# A helical minibinder against 8-oxo-dGTP diphosphatase

The target, 8-oxo-dGTP diphosphatase from Planctomycetia (possibly a single domain): MPLGQSHNSHADSSRPPRRGVVGVIMEQGKLLVIRRSRLVRAPLKYCFPGGSIEPGETEQQAVLRELDEELALDVTVGKKLWHCTTSWGVDLAWWQVFRDPSQEPQIAPSEVDSYYWMTAAEMQVLRDLLPSNYEFLKLLAQQAITIDEAP

The starting binder, 93 residues long: STAEFVASLTRSELIARYDELEAEYDALFDQRMAALKAIQNQIEAVERQGDSPDNKAEVARLKAISLDTSDAGIARERPIFATMMLIEAELNQ

Predicted starting complex, target first:
């Protein structure tokens, strides 16, 4: 399930944070972006693919699983790009991932409405992007985060 | 305005309001999912009767109702989610 507003664990330090991952694919200067389905929370908003980390998973295992579930992509994991904690205590780990160029994304319609390849500039002007995704793009523009091009 | 109201709240009030809105959001989301499941069950029941022209027309009608039902639910959820996002932004200041 694409990451969105899940049940919060409150921002105070007495509760464990909810944990999620985001998978970032960049090819030829464009980022892979999804539009969330009508059947999930925050429906029809744009975001990077990703979702909740399940019990017993590493961050890398979670991002592999989410890309497979949402887009039928068998990705390889690159470097960790960023970690943020939202004000509601959602702990997000951002990983660069790479697809086999012969694999085209195939959406899981219960989770994903559509996908797009967009430049960071195109994404920043979307009105319906999830909030942490705007912060990621800001850091990318400032070169506080760097993304390797796909080989 | 909602933005002015949110800006007037203390941090503890913002957290409490967010929790209330999340519960309201979750209830509306669950209601929408239940309504869509009920319509899907009706579609499947008509499909089990066969592919007559009358049955195909009824399936098309039910699918249109399903889309309208989903869009109406999304419209009810949207302002709650938007307020939750404003609260999150205020807490990040």
């Amino acid at each position: 399930m694409p990451l969105g507003q899940s049940h919060n664990s409150h921002a105070d330090s007495s509760r464990p944070p909810r944990r999620g991952v985001v998978g970032v694919i960049m090819e030829q200067g464009k980022l892979l972006v999804i539009r969330r389905s009508r059947l999930v929370r925050a429906p029809l908003k744009y975001c990077f693919p990703g979702g909740s980390i399940e019990p017993g998973e590493t961050e890398q295992q979670a991002v592999l699983r989410e890309l497979d579930e949402e887009l039928a992509l068998d990705v390889t994991v690159g470097k960790k790009l960023w970690h943020c904690t939202t004000s509601w205590g959602v702990d997000l780990a951002w990983w660069q991932v790479f697809r086999d160029p012969s694999q085209e994304p195939q959406i899981a319609p219960s989770e994903v409405d559509s996908y797009y390849w967009m430049t960071a500039a195109e994404m920043q002007v979307l009105r319906d992007l999830l909030p942490s995704n705007y912060e990621f793009l800001k850091l990318l523009a400032q070169q506080a985060i760097t993304i390797d091009e796909a080989p | 305005s909602t933005a002015e109201f949110v800006a007037s709240l203390t941090r503890s009030e913002l957290i409490a309001r967010y929790d209330e809105l999340e519960a309201e959001y979750d209830a509306l989301f669950d209601q929408r999912m239940a309504a869509l499941k009920a319509i899907q069950n009706q579609i499947e029941a008509v499909e089990r009767q066969g592919d007559s022209p009358d049955n195909k027309a009824e399936v098309a009608r039910l699918k249109a109702i399903s889309l309208d039902t989903s869009d109406a639910g999304i419209a009810r959820e949207r302002p709650i989610f938007a307020t939750m996002m404003l609260i999150e932004a205020e807490l990040n200041q």

The site was mostly loop, including the target's arginine-rich R38–P43 stretch and its S87 and W88, with strand residue K45 and helical P131 alongside. The binder faced it with helices 2 and 3. All structures and outcomes below were computed rather than measured. Each mutant was compared with the parent sequence, the best design up to that point.

## 1. Positions 29, 67, 71 and 81

The first mutant combined F29->Y, L67->I, D71->N and F81->Y. Binder F29 had rested on target L39, V40 and R41, and F81 on Q5, A42 and K45. Binder L67 had packed against target R38, with which D71 formed a salt bridge.

Together, the substitutions were predicted to make binding far weaker, and were dropped. No reliable pose emerged. Neutralizing the partner of R38 or burying new hydroxyl groups may have been costly, but neither was tested alone.

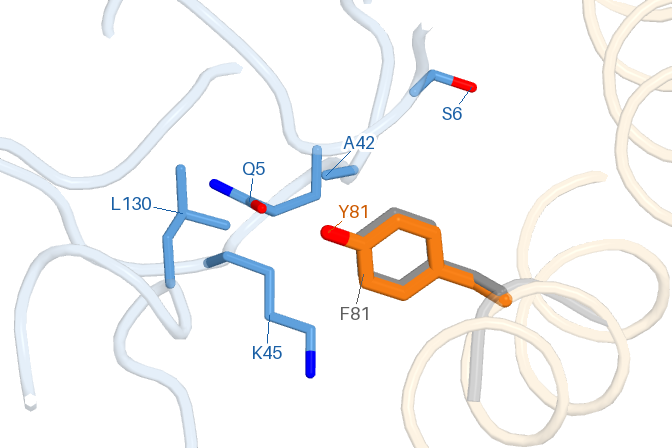
F81->Y near target Q5, A42, K45 and L130, with the old side chain gray, the new one orange and target residues blue. Throughout, dashed lines are the polar contacts of just the one model drawn; the text counts only contacts that most of the models share.

## 2. Positions 19 and 85

D19->Q changed a residue that grazed target H10 and W88, while M85->E changed one that packed on target P131.

With both, the modelled complex was more stable, and this mutant became the parent sequence. Binder E85 kept the P131 contact and added a salt bridge to target K45, while binder N92 gained a hydrogen bond to target S87. As Q19 made no lasting contact, the charge pair was the likelier contributor.

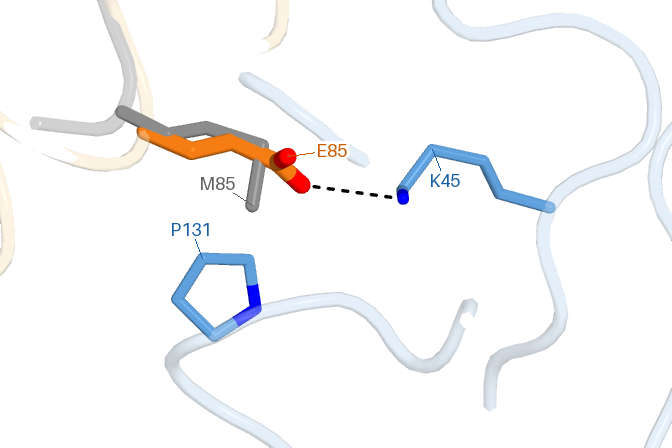
M85->E beside target K45 and P131.

## 3. Position 15

I15->K replaced a helix 2 residue that, in the parent sequence, had no persistent target contact.

It appeared to have little effect on predicted binding and was not kept. The lysine also stayed free, which probably explained the tolerance, although binder E88 picked up packing on target P131.

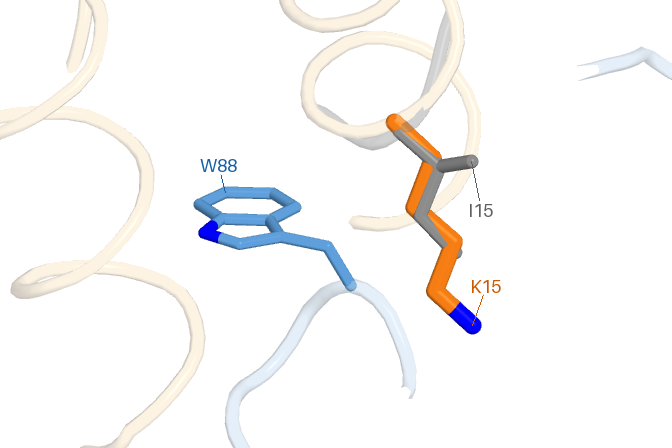
I15->K with target W88.

## 4. Positions 67 and 81

L67->D and F81->D put acids on helix 3, where the leucine had touched target R38 and the phenylalanine A42, K45 and L130.

Predicted affinity went down, and the parent sequence stood. Binder D67 failed to engage R38, and D81 paired with K45 but lost the ring's packing. A salt bridge apparently could not repay the lost nonpolar contact, even beside basic residues.

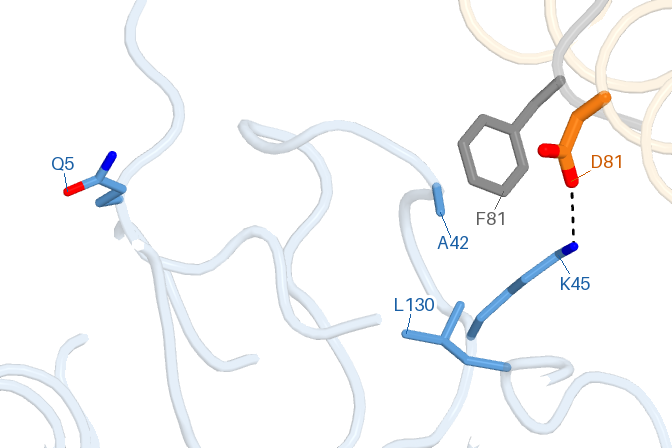
F81->D among target Q5, A42, K45 and L130.

## 5. Position 18

Y18->L removed a binder ring that lay against target W88.

The prediction was essentially no change in binding, so tyrosine stayed. Leucine packed on target H10 and W88, and binder M84 gained contact with W88 as binder L91 lost it. Aromaticity thus seemed dispensable at position 18.

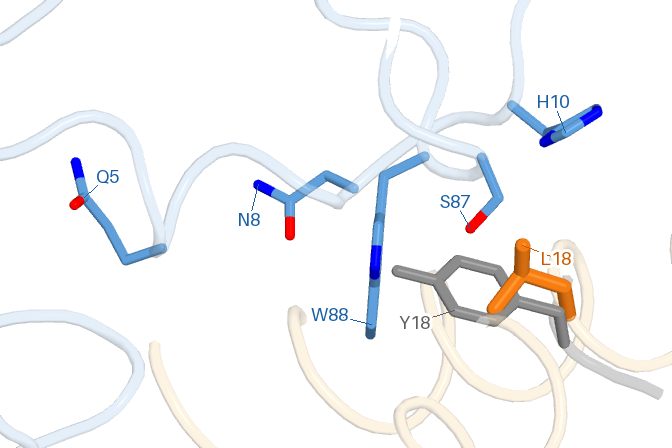
Y18->L near target H10, S87 and W88.

## 6. Positions 22 and 29

E22->M was paired with F29->Y. The glutamate had no stable partner, whereas the phenylalanine packed on target V40 and R41.

The pair was expected to make binding much weaker and was discarded. Binder M22 found no partner, while Y29 kept its packing and hydrogen-bonded to the backbone of target L39. The pose shifted, with binder E88 replacing E85 on target P131. These contacts did not readily explain so large a loss.

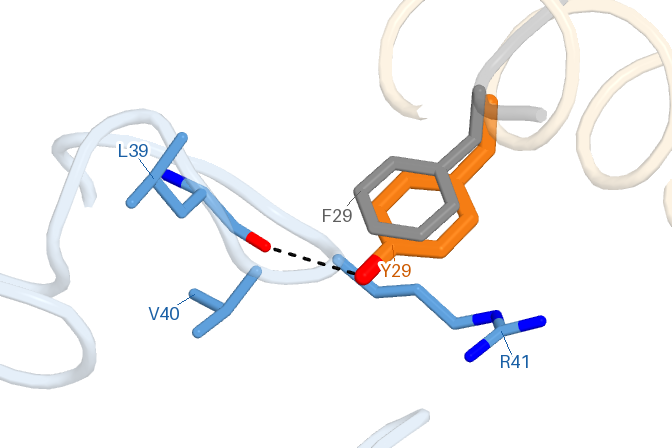
F29->Y against target L39, V40 and R41.

## 7. Positions 5, 18, 76 and 88

This mutant carried F5->E, Y18->K, R76->K and E88->H. Binder F5 and R76 had no regular target contact, Y18 packed on target W88, and E88 only brushed target T86 and P131.

The resulting complex was computed to be more stable, and all four substitutions were carried forward. Binder K18 packed on target S87 and hydrogen-bonded to its backbone, H88 packed on T86 and S87, and E5 and K76 remained free. In a shifted pose, binder E22 and Y25 reached target W88, and binder R78 bonded to the backbone of target P43.

The new fit apparently outweighed the loss of the E85 salt bridge, the L91 packing and the N92 hydrogen bond, though no single substitution could be credited.

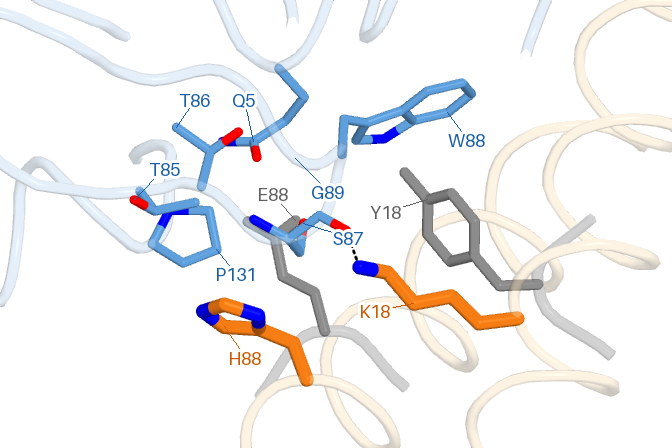
E88->H and Y18->K around target T86, S87, W88 and P131.

## 8. Position 84

M84->N placed a short amide where methionine had packed on target W88.

It appeared to improve predicted binding and entered the parent sequence. Asparagine retained the W88 contact and hydrogen-bonded to the backbone of target S87, while binder R32 gained a backbone bond to target V40. The amide probably suited this loop because it could satisfy an exposed peptide group while still touching the indole.

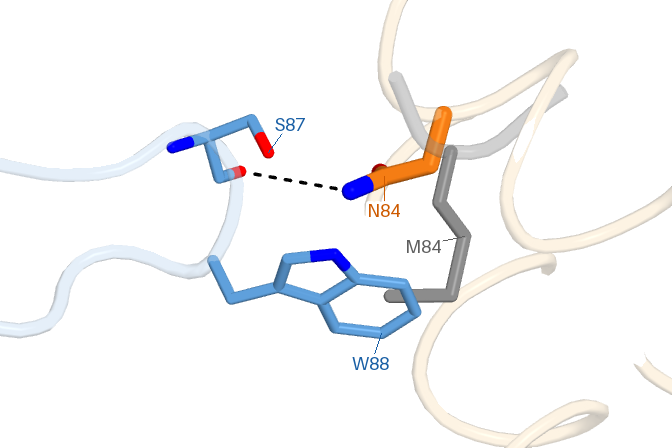
M84->N beside target S87 and W88.

## 9. Positions 30, 32, 74 and 84

D30->H, R32->E, I74->F and N84->Y came together. Binder D30 had been free, R32 had bonded to the backbone of target R38 and V40, and I74 had packed on R38 and P43. Binder N84 had engaged target S87 and W88.

Predicted affinity fell steeply, no trustworthy pose was found, and the mutant was set aside. Glutamate could not donate hydrogen bonds as arginine had, and the larger rings may have crowded the interface.

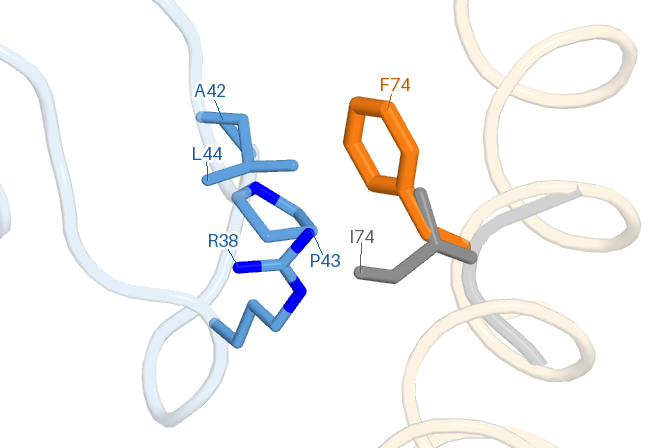
I74->F, laid onto the parent's pose, with target R38, A42, P43 and L44.

## 10. Positions 23, 26, 29 and 81

The substitutions were A23->P, D26->N, F29->E and F81->M. Binder A23 had no steady partner, and D26 formed salt bridges with target R15 and R41. Binder F29 lay on target V40 and R41, and F81 on A42, K45, W88 and P131.

The predicted result was a large loss of binding, and none was retained. In a shifted pose, binder N26 merely grazed target W88, and M81 packed on W88 alone. Binder E29 and D30 paired with target R41, but K18 and Y25 lost their backbone bonds. The new charge pairs apparently could not compensate, and proline may also have distorted helix 2.

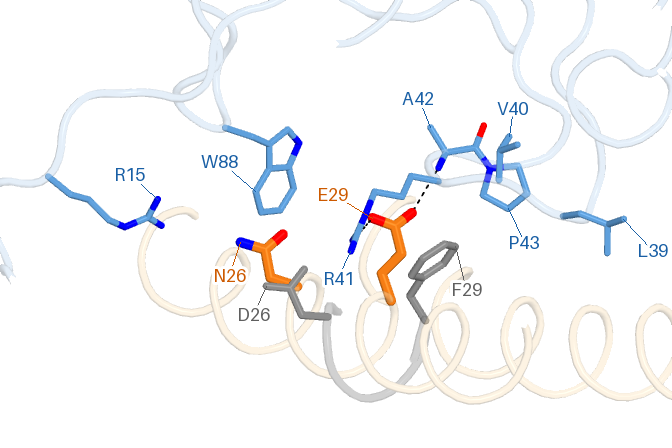
F29->E and D26->N near target R15, V40, R41, A42 and W88.

## 11. Positions 26 and 85

D26->L and E85->R replaced two binder acids, the first paired with target R15 and R41, the second resting on target P131.

They were predicted to make binding far weaker and were rejected. Binder L26 scarcely reached R41, while R85 packed on P131 and Y134. Binder R78 lost its bond to target P43 and its salt bridge to D128, though it also moved away from the like-charged K45. Losing acids opposite a basic surface was a plausible cause.

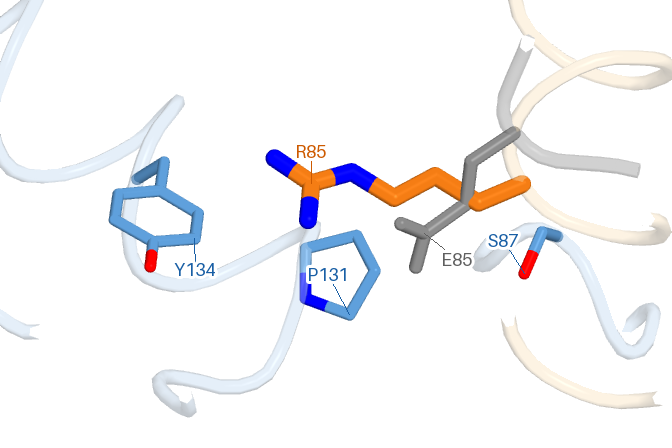
E85->R near target S87, P131 and Y134.

## 12. Positions 26, 33, 77 and 84

This mutant combined D26->F, M33->Y, E77->W and N84->L. Binder D26 had paired with target R15 and R41, M33 had packed on L39, and E77 had skimmed P43. Binder N84 had contacted target S87 and W88.

The modelled complex was far less stable and lacked a credible pose, so the parent sequence remained. Added bulk and the removal of polar partners were both possible causes.

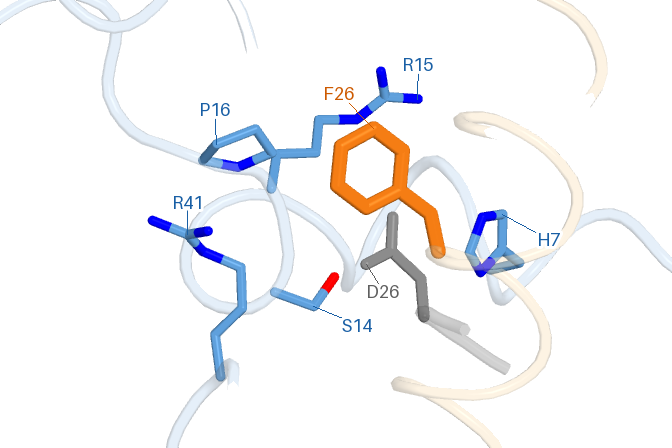
D26->F near target R15, P16 and R41.

## 13. Positions 22 and 32

E22->R altered a residue packed on target W88, and R32->T one bonded to the backbone of target R38 and V40.

The pair appeared to impair predicted binding and was not adopted. Binder R22 still touched W88 but lay near target R18, a likely repulsion, and T32 seemed too short to reach the loop. As the pose shifted, binder S70 and N84 gained hydrogen bonds, but I74, R78 and F81 lost contacts with target R38, P43 and A42, respectively.

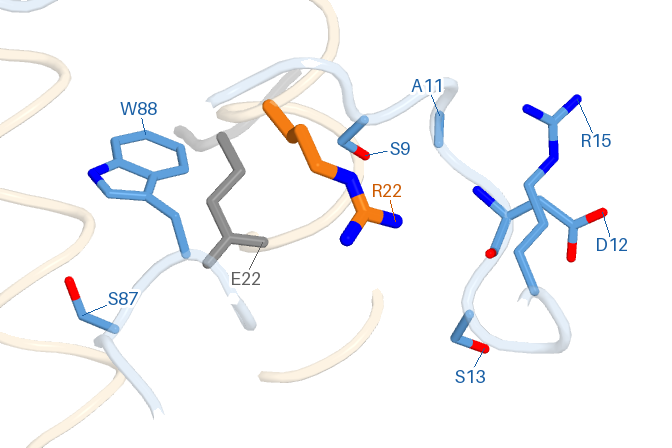
E22->R near target R15, S87 and W88.

## 14. Position 15

I15->K was tried in the current parent sequence, where the isoleucine still had no sustained target contact.

Predicted affinity stayed about level, and isoleucine was kept. Lysine again found no partner, suggesting that this position lay outside the working interface.

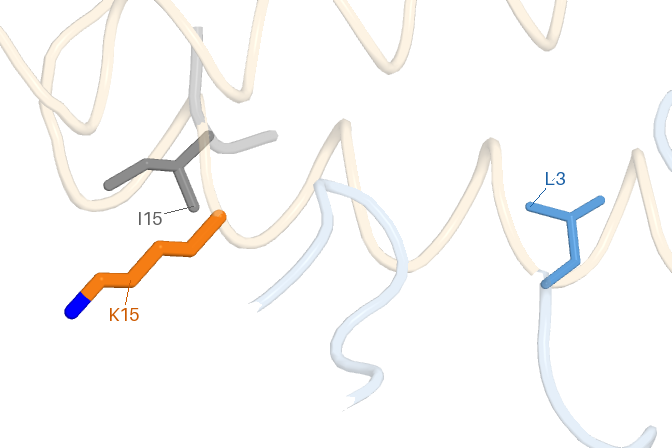
I15->K with target L3.

## 15. Position 22

E22->D shortened, by one methylene, the binder acid that packed on target W88.

The prediction was a large loss of binding, and glutamate was retained. Aspartate still touched W88, so the contacts did not explain the result. Its shorter reach or lower helix propensity may have mattered.

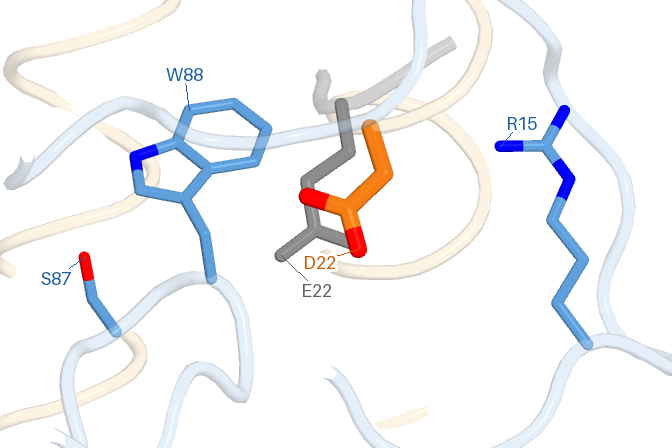
E22->D near target R15, S87 and W88.

## What the predictions favored

The best design overall was mutant 8: STAEEVASLTRSELIARKQELEAEYDALFDQRMAALKAIQNQIEAVERQGDSPDNKAEVARLKAISLDTSDAGIAKERPIFATNELIHAELNQ

It carried F5->E, Y18->K, D19->Q, R76->K, M84->N, M85->E and E88->H. Its modelled interface was confident, and it was predicted to bind far better than the starting design.

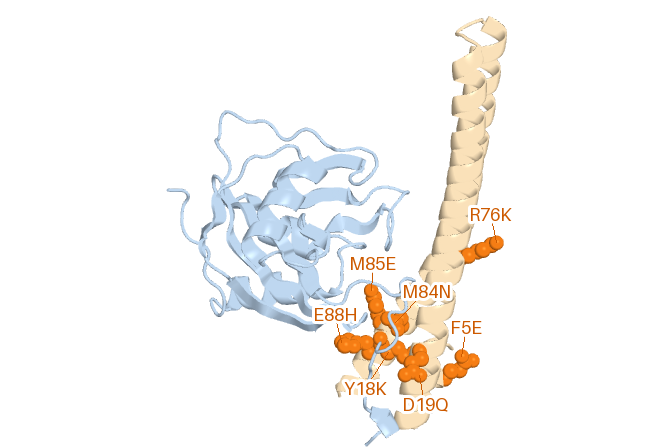
The final complex, with the target pale blue, the binder pale orange and side chains that differ from the start as orange spheres.

Opposite the target's arginines, the predictions favored acids at binder positions 26 and 71, supported by nonpolar packing from Y25, F29, M33, L67 and I74. Binder F81 spanned target A42, K45, W88 and P131. Exposed target backbone suited hydrogen-bond donors: binder R32 and R78 along the R38–P43 loop, and K18 and N84 at S87. Binder E22, E85 and H88 completed the interface at target W88, P131 and S87, respectively.

The clearest single-position evidence favored asparagine over methionine at binder position 84 and glutamate over aspartate at 22, while 15 tolerated lysine. On the weaker evidence of combined substitutions, the predictions argued against removing the acid at 26, replacing R32 or the phenylalanines at 29 and 81, and adding bulky rings to the interface.